# A helical minibinder against a Nitrosocosmicus ABM domain-containing protein

Target, the ABM domain-containing protein (possibly one domain of it): MSENIHVRAEFLIKEDNVEQFKKLIREMSRAVEVNEPTTLVYQAYFNTDGTKCMVPETYVDSKAVISHNESDASKMILPKIFNIAKLNTLDVYGNPNNELKKLLVGFNSQIFNLYTGFSRKGE

Starting binder, 64 residues: MKPIEDMTEAELEREIAITVSKLNALRRSPDNSDAADKLNAALMIRYFYLALGLMKAERARAAQ

Here is the predicted structure of the unmutated complex.
């Protein structure tokens, strides 16, 4: 429970790249769903014209976040995403371990530590 | 130039520093926004691979 890590990524996408970004994020979501049982939530939400995308993610723990980023899908797809969209925000909620904190350094992430609250058992 | 996935941590850190310097110079003028966006993409990719390499190195030390 207290080990869960939630991530919120915001991407800004130029209008000419919206359709390609949608293709890439769909490919990532499918790969995560098939290959990553410790990634509990991976969803993409778009504003009206598709130029802003919010990607909420939930992982069982810090190791799951690291495993996701080390996956073949991440290595193949994330560089393509970074080439056509700007990662504007990457915020992290929970208590990341030291290894995950090192992963986050280059992304200028803000970390919000758990104070209180609950999660119902995931469906 | 060698593939990014084959770069050492030191090589990646050097490339990141060069890229940041170029990006800062480009951002002095709004006329450079497209070039700055491309360089920012390259920067994010370099940070991604640096983070992967640092974690692999830490796990290798811990396993000894």
């Amino acid at each position: 429970m207290s080990e869960n890590i939630h991530v919120r990524a915001e991407f800004l996408i130029k209008e000419d790249n919206v359709e390609q970004f949608k293709k890439l994020i769909r490919e990532m979501s499918r790969a995560v769903e098939v290959n990553e049982p410790t990634t509990l939530v991976y969803q993409a939400y778009f504003n009206t014209d598709g130029t802003k995308c919010m990607v909420p993610e939930t992982y069982v723990d810090s190791k799951a976040v690291i495993s996701h980023n080390e996956s073949d899908a991440s290595k193949m797809i994330l560089p393509k995403i970074f080439n056509i969209a700007k990662l504007n925000t990457l915020d992290v909620y929970g208590n990341p371990n030291n290894e995950l904190k090192k992963l986050l350094v280059g992304f200028n992430s803000q970390i919000f530590n758990l104070y209180t609250g609950f999660s119902r058992k995931g469906e | 130039m060698k593939p990014i996935e084959d770069m050492t941590e030191a090589e990646l850190e050097r490339e990141i520093a060069i890229t940041v310097s170029k990006l800062n110079a480009l951002r002095r003028s709004p006329d450079n926004s497209d070039a700055a966006d491309k360089l920012n993409a390259a920067l994010m990719i370099r940070y991604f691979y640096l983070a992967l390499g640092l974690m692999k190195a830490e796990r290798a030390r811990a396993a000894q």

The site was largely helical. The binder's second helix laid Met44, Ile45, Tyr47, Phe48, Ala51, Leu52 and Met55 against a surface that included target Leu78, Pro79, Phe82, Leu103 and Phe107. Salt bridges flanked this row: binder Asp34 and Asp37 met target Lys14, while binder Glu58 and Arg59 met target Lys102, Glu70 and Glu99.

All structures and binding outcomes here were computed rather than measured. Each variant was compared with the parent sequence, meaning the best design up to that point.

## Along the second helix

The first variant combined p.Ala51Gln and p.Met55Arg, and it appeared to impair predicted binding. Binder Ala51 had rested against target Leu103, and Met55 against target Ile66, Glu70 and Glu99. With larger polar residues at both positions, the binder could not be placed reliably, and neither replacement could be blamed alone.

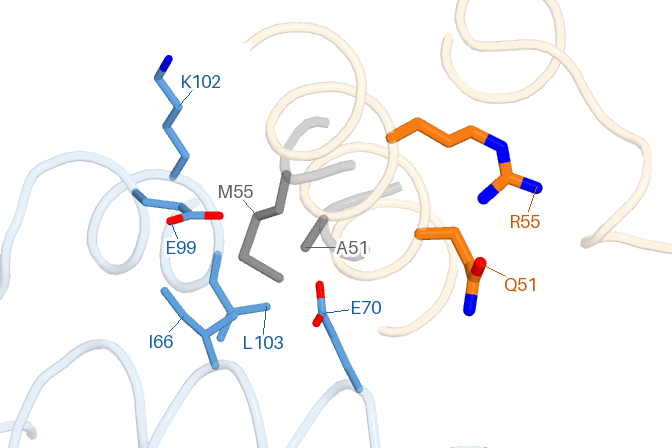
The variant with p.Ala51Gln and p.Met55Arg is overlaid on the parent pose near target Ile66, Glu70, Glu99 and Leu103, with old side chains gray, new ones orange and target residues blue. Only one of the repeated predictions is pictured each time, with dashes for its possible hydrogen bonds; the description keeps to bonds found in a majority of the models.

The complex bearing p.Ala25Glu and p.Phe48Tyr was predicted to be far tighter. Position 25, in the first helix, made no lasting target contact either way. Binder Phe48 had lain against target Asn69, Ser74, Lys75 and Leu78. Tyrosine stayed against Lys75 and Leu78 and added hydrogen bonds to the backbone of Asn69 and Lys75. That suggested a role for its hydroxyl, although this pair could not establish it. Both replacements entered the parent sequence.

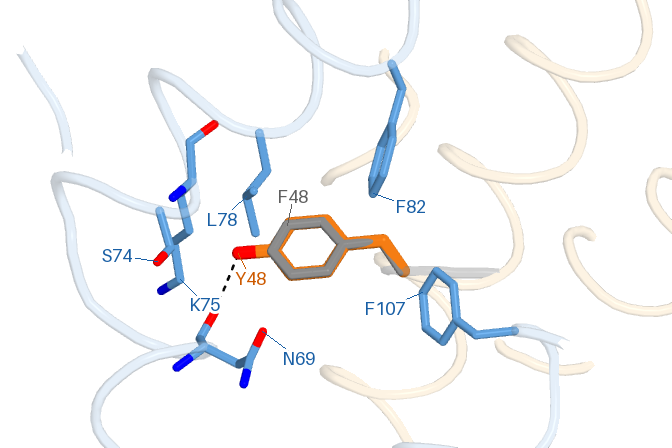
Replacement p.Phe48Tyr is shown among target Asn69, Ser74, Lys75 and Leu78.

Against this new parent, p.Ala51Gln alone gave weaker predicted binding. Glutamine still touched target Leu103, while binder Met44 gained contact with target Leu87, and binder Tyr48 with target Pro79. The contacts did not explain the loss, though a polar amide may suit a leucine neighbor less well than a methyl group does.

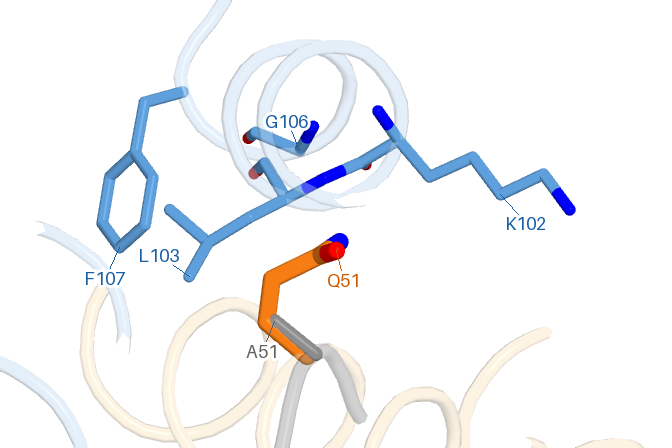
Replacement p.Ala51Gln is shown beside target Lys102, Leu103, Gly106 and Phe107.

Next came p.Met55Arg alone, which greatly impaired modeled binding. Binder Met55 had lain against target Glu70 and Glu99, so a positive charge might have seemed a natural fit. Yet no dependable pose emerged, suggesting that nearby acids were not enough to make room for arginine.

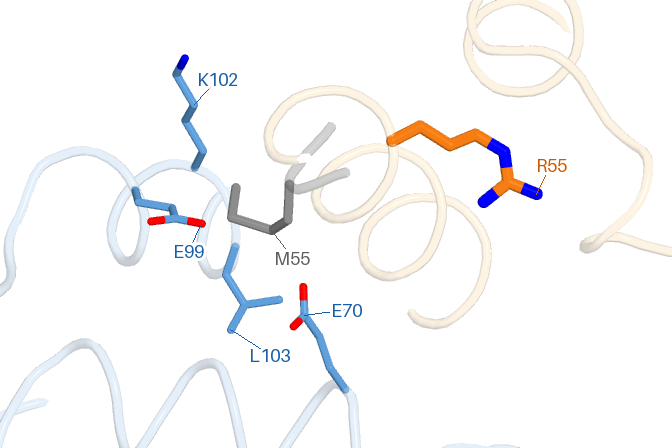
Replacement p.Met55Arg is overlaid on the parent pose near target Glu70 and Glu99.

## The site's margins and the binder's N-terminus

With p.Arg27Ala, the complex was expected to be far looser. Binder Arg27, in the first helix, had sat near the like charge of target Lys86. Removing it should have relieved repulsion, but the pose became uncertain, a result that this contact did not explain.

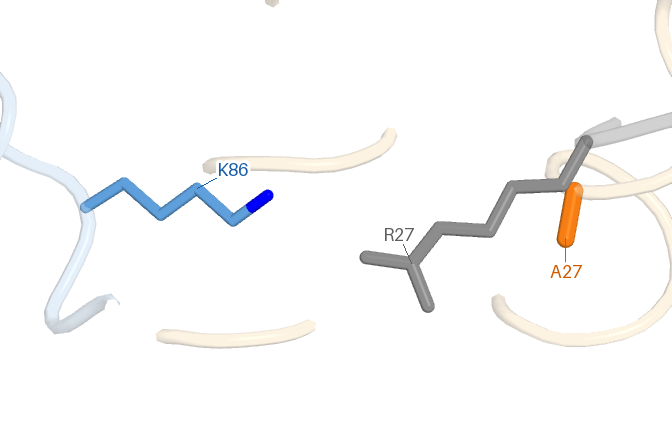
Replacement p.Arg27Ala is overlaid on the parent pose beside target Lys86.

For p.Tyr47Ile, predicted binding was much weaker than the parent's. Binder Tyr47 had covered target Gly106, whose lack of a side chain leaves the backbone accessible to a flat ring. The variant found no convincing placement, perhaps because isoleucine offered neither the ring nor the hydroxyl.

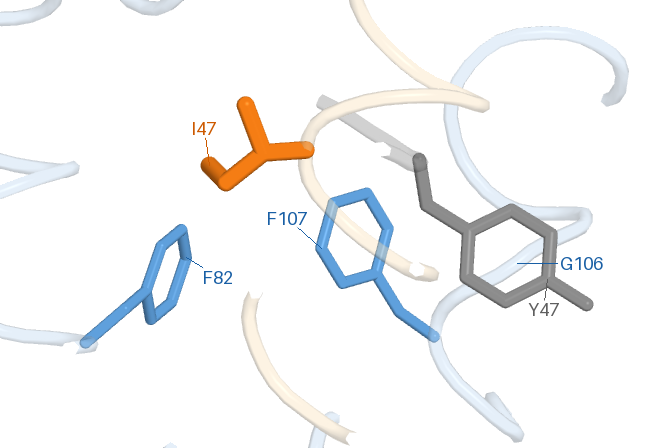
Replacement p.Tyr47Ile is overlaid on the parent pose near target Phe82, Gly106 and Phe107.

Modeling p.Met1Val indicated enhanced binding. Neither residue made steady target contact from the binder's N-terminal loop, so the interface offered no explanation. Val1 was carried forward in the parent sequence.

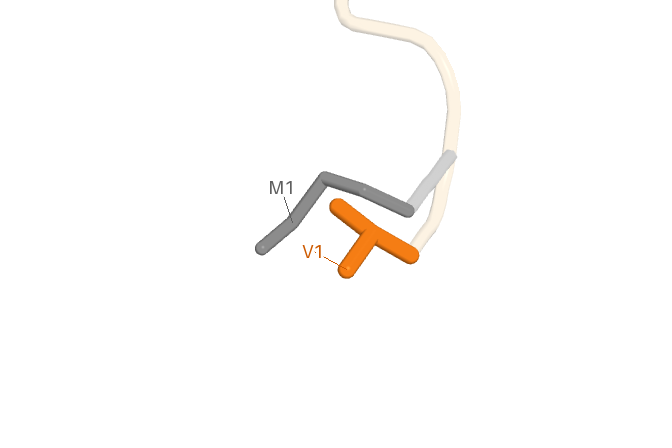
Replacement p.Met1Val is shown with no target residue close enough to draw.

The complex carrying p.Asp34Glu was predicted to be looser. Binder Asp34 had formed a salt bridge with target Lys14, whereas glutamate kept no consistent contact. The charge was unchanged, so the extra methylene probably put the carboxylate in a less useful place.

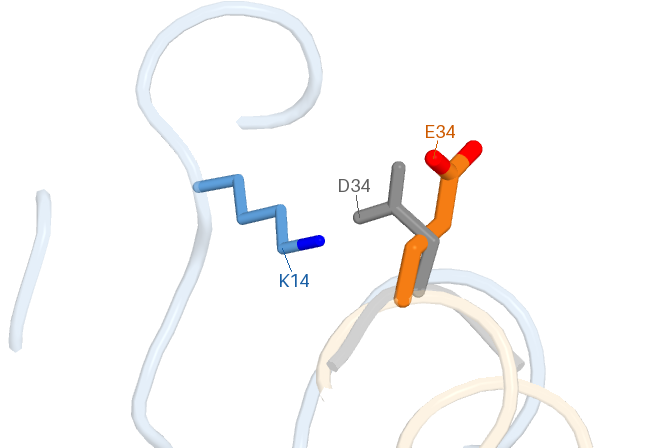
Replacement p.Asp34Glu is shown beside target Lys14.

## The aromatic center and the second helix's C-terminal end

Compared with the parent, the reversion p.Tyr48Phe gave far weaker predicted binding. Phenylalanine still nestled against target Asn69, Ser74, Lys75 and Leu78, but the backbone hydrogen bonds were gone. Because binder Glu25 remained, this variant isolated the hydroxyl and supported its importance in the earlier pair.

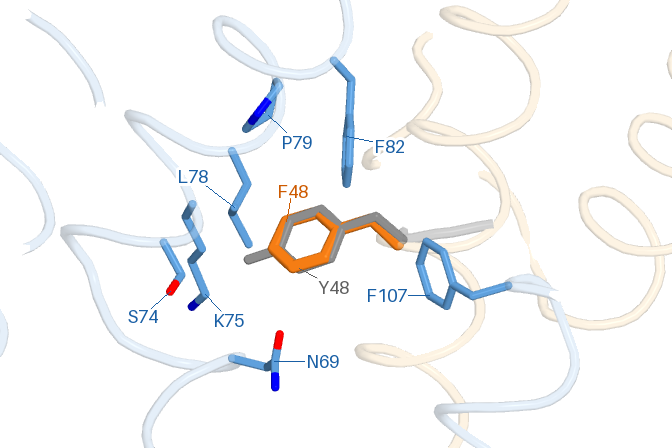
Replacement p.Tyr48Phe is shown among target Asn69, Ser74, Lys75 and Leu78.

Together, p.Ala10Ser and p.Met55Leu appeared to impair binding severely in the model. Binder Ala10, in the first helix, had no regular target contact, while Met55 in this parent reached target Ile66, Glu70, Glu99 and Leu103. No reliable pose remained. Branched leucine may have fitted poorly, but an effect of serine on the binder's own helix could not be excluded.

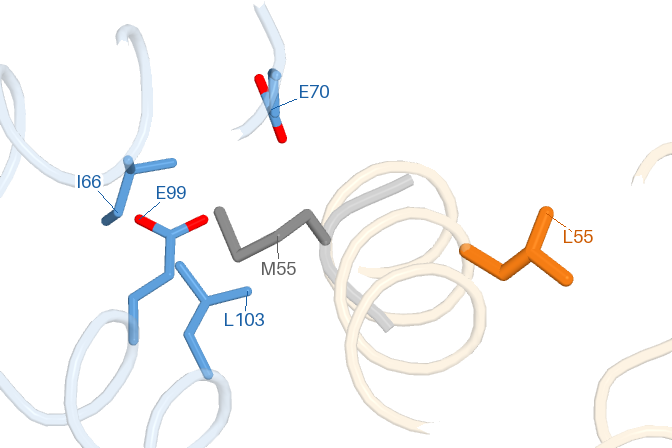
Replacement p.Met55Leu is overlaid on the parent pose among target Ile66, Glu70, Glu99 and Leu103.

The complex with p.Glu58Arg and p.Arg61Asn was predicted to be much looser. Binder Glu58 had touched target Glu99, and binder Arg61 had been near the like charge of target Lys102. The variant could not be docked with confidence. Arginine at 58 may have reintroduced repulsion with Lys102, though the two effects were not separable.

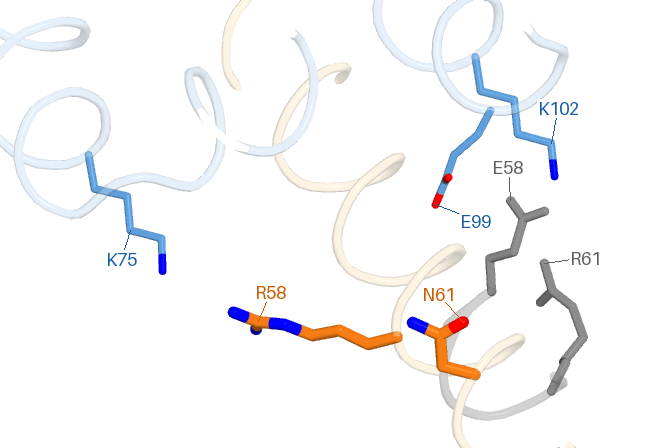
Replacements p.Glu58Arg and p.Arg61Asn are overlaid on the parent pose near target Glu99 and Lys102.

For p.Tyr47Phe, computed binding was far weaker. The binder adopted a different pose, with the ring leaving target Gly106 for target Leu78, Pro79 and Phe82. Both isoleucine and phenylalanine lack a hydroxyl, which suggested that this group helped hold the original arrangement.

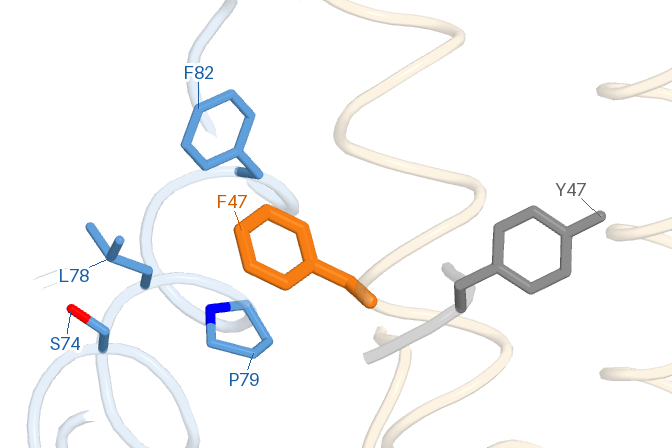
Replacement p.Tyr47Phe is shown near target Leu78, Pro79 and Phe82, with the parent binder overlaid on the new pose.

The next replacement, p.Met55Ile, sharply reduced predicted binding. Methionine's contacts with target Ile66, Glu70, Glu99 and Leu103 gave way to an uncertain pose. Considered alongside arginine and leucine, this suggested that the position favored a flexible, unbranched and uncharged side chain.

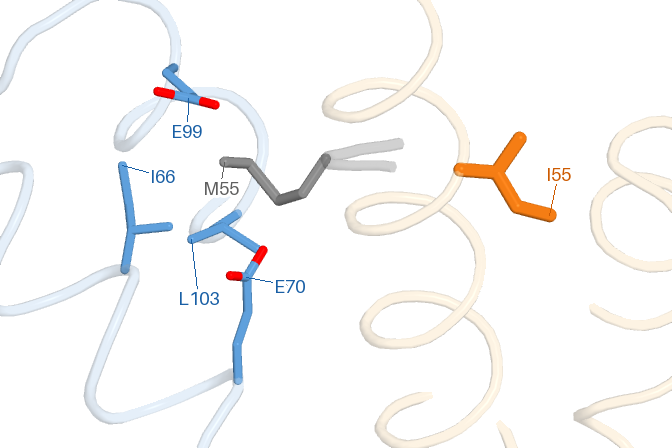
Replacement p.Met55Ile is overlaid on the parent pose among target Ile66, Glu70, Glu99 and Leu103.

## Around target Glu70

With p.Arg59Lys, the modeled complex was far looser. Binder Arg59 had formed a salt bridge with target Glu70, but lysine held no lasting contact despite its charge. Arginine's longer reach and broad guanidinium group, which can meet both oxygens of a carboxylate, probably mattered.

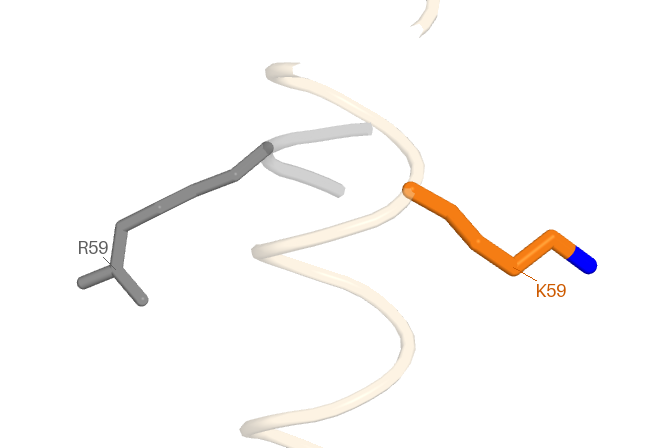
Replacement p.Arg59Lys is shown with the parent binder overlaid on the new pose and no target residue close enough to draw.

Set against the parent, p.Leu52Val gave much weaker predicted binding. Binder Leu52 had leaned on target Glu70 and Lys75, whose side chains have nonpolar stems. Valine only grazed these residues and target Asn69, so it was probably too short to fill the space.

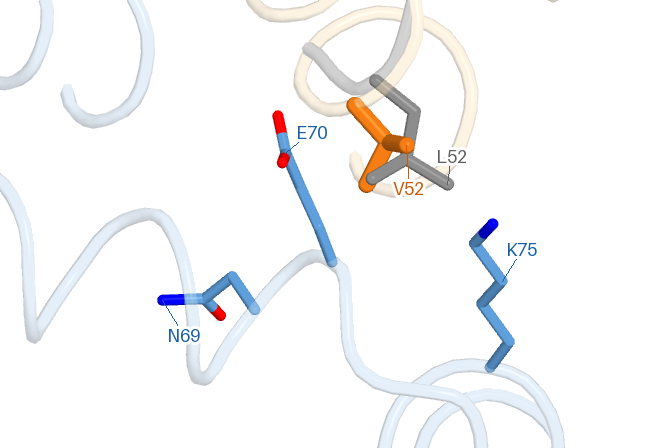
Replacement p.Leu52Val is shown beside target Asn69, Glu70 and Lys75.

Modeling p.Arg59Leu pointed to greatly impaired binding. The salt bridge to target Glu70 became a glancing contact. Leucine lacked the charge and lysine the geometry, consistent with a preference for arginine itself.

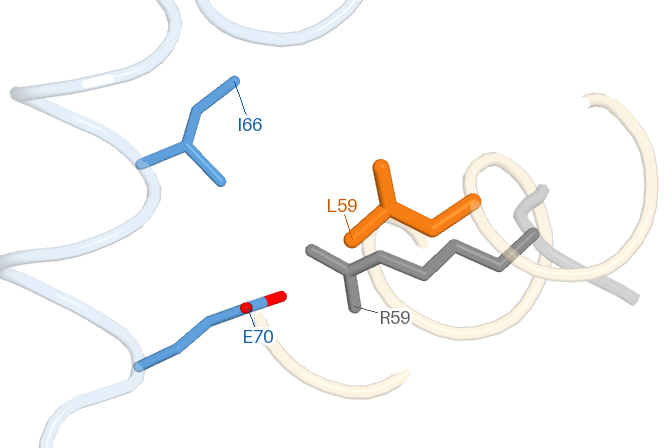
Replacement p.Arg59Leu is shown near target Ile66 and Glu70.

## The flanks near target Lys86 and Lys102

The complex bearing p.Asn40Phe was predicted to be far tighter. Binder Asn40, in the second helix, had only brushed target Lys86, whereas phenylalanine settled against it. An aromatic face suits both the hydrocarbon stem and the positive charge of lysine.

The first helix also became engaged. Binder Val20 met target Val105, and binder Arg27 left the vicinity of Lys86 to contact target Asn108 and hydrogen-bond to the backbone of target Gly106. These gains probably contributed, even though binder Ala51 lost target Leu103 and binder Met55 lost target Ile66. Phe40 joined the parent sequence.

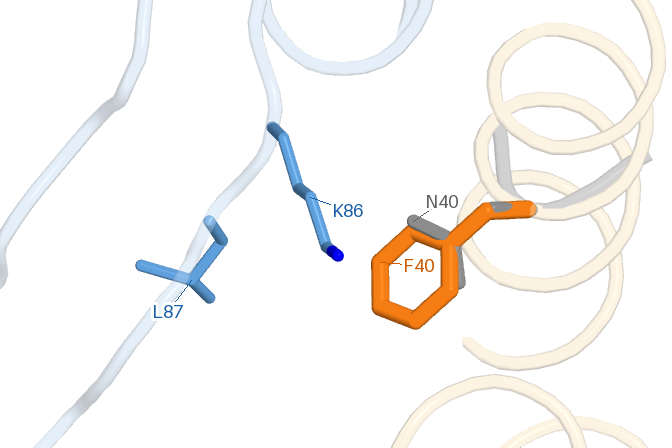
Replacement p.Asn40Phe is shown beside target Lys86 and Leu87.

Combining p.Leu23Pro and p.Glu58Gln gave far weaker predicted binding. Binder Leu23 had lightly touched target Gly106, and proline made no steady contact. Binder Glu58 had formed a salt bridge with target Lys102 in this parent, whereas glutamine only skimmed Lys102 and Glu99. Binder Arg27 switched its backbone hydrogen bond from target Gly106 to Leu87, while binder Val20 and Met55 picked up target Gly106 and Ile66, respectively. Proline may have distorted the first helix, but the lost charge was an equally plausible cause.

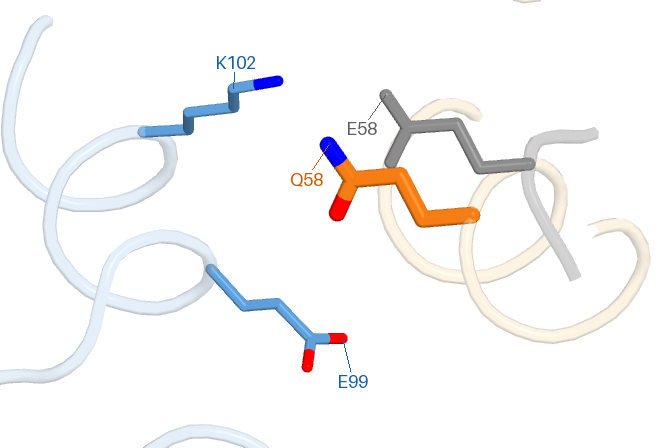
Replacement p.Glu58Gln is shown beside target Glu99 and Lys102.

## The whole interface

The best design carried p.Met1Val, p.Ala25Glu, p.Asn40Phe and p.Phe48Tyr. Its interface was modeled with confidence, and its predicted binding was far stronger than that of the starting binder.

Final sequence: VKPIEDMTEAELEREIAITVSKLNELRRSPDNSDAADKLFAALMIRYYYLALGLMKAERARAAQ

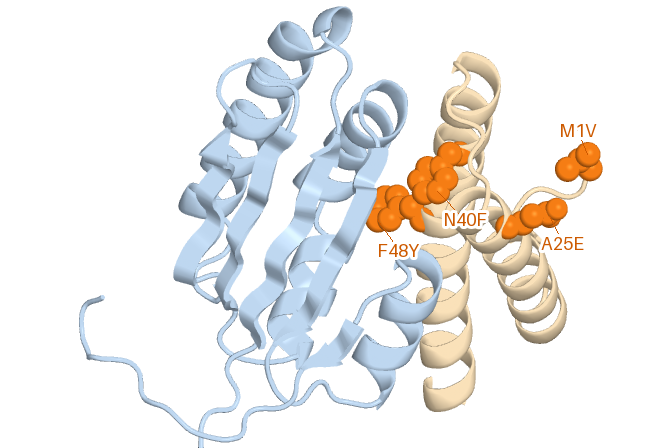
The final complex is shown with the target pale blue, the binder pale orange and side chains that differ from the start as orange spheres.

At the center, the predictions favored tyrosine at binder positions 47 and 48. In the final model, Tyr47 hydrogen-bonded to the backbone of target Leu103 and Gly106, and Tyr48 to that of target Asn69, Ser74 and Lys75. Around them, the preferred binder residues were an aromatic ring at 40 against target Lys86, small alanine at 51, leucine at 52 and methionine at 55. Binder Met44 and Ile45 covered target Phe82, although neither was varied.

At the edges, the predictions favored binder Asp34 facing target Lys14, Arg27 near target Gly106, and Arg59 facing target Glu70 and Glu99. Binder Asp37 and Glu58 also formed salt bridges, but neither was tested alone. The models argued against removing either tyrosine hydroxyl, shortening Leu52, putting branched or charged residues at 55, or assuming that a side chain of the same charge would preserve a salt bridge.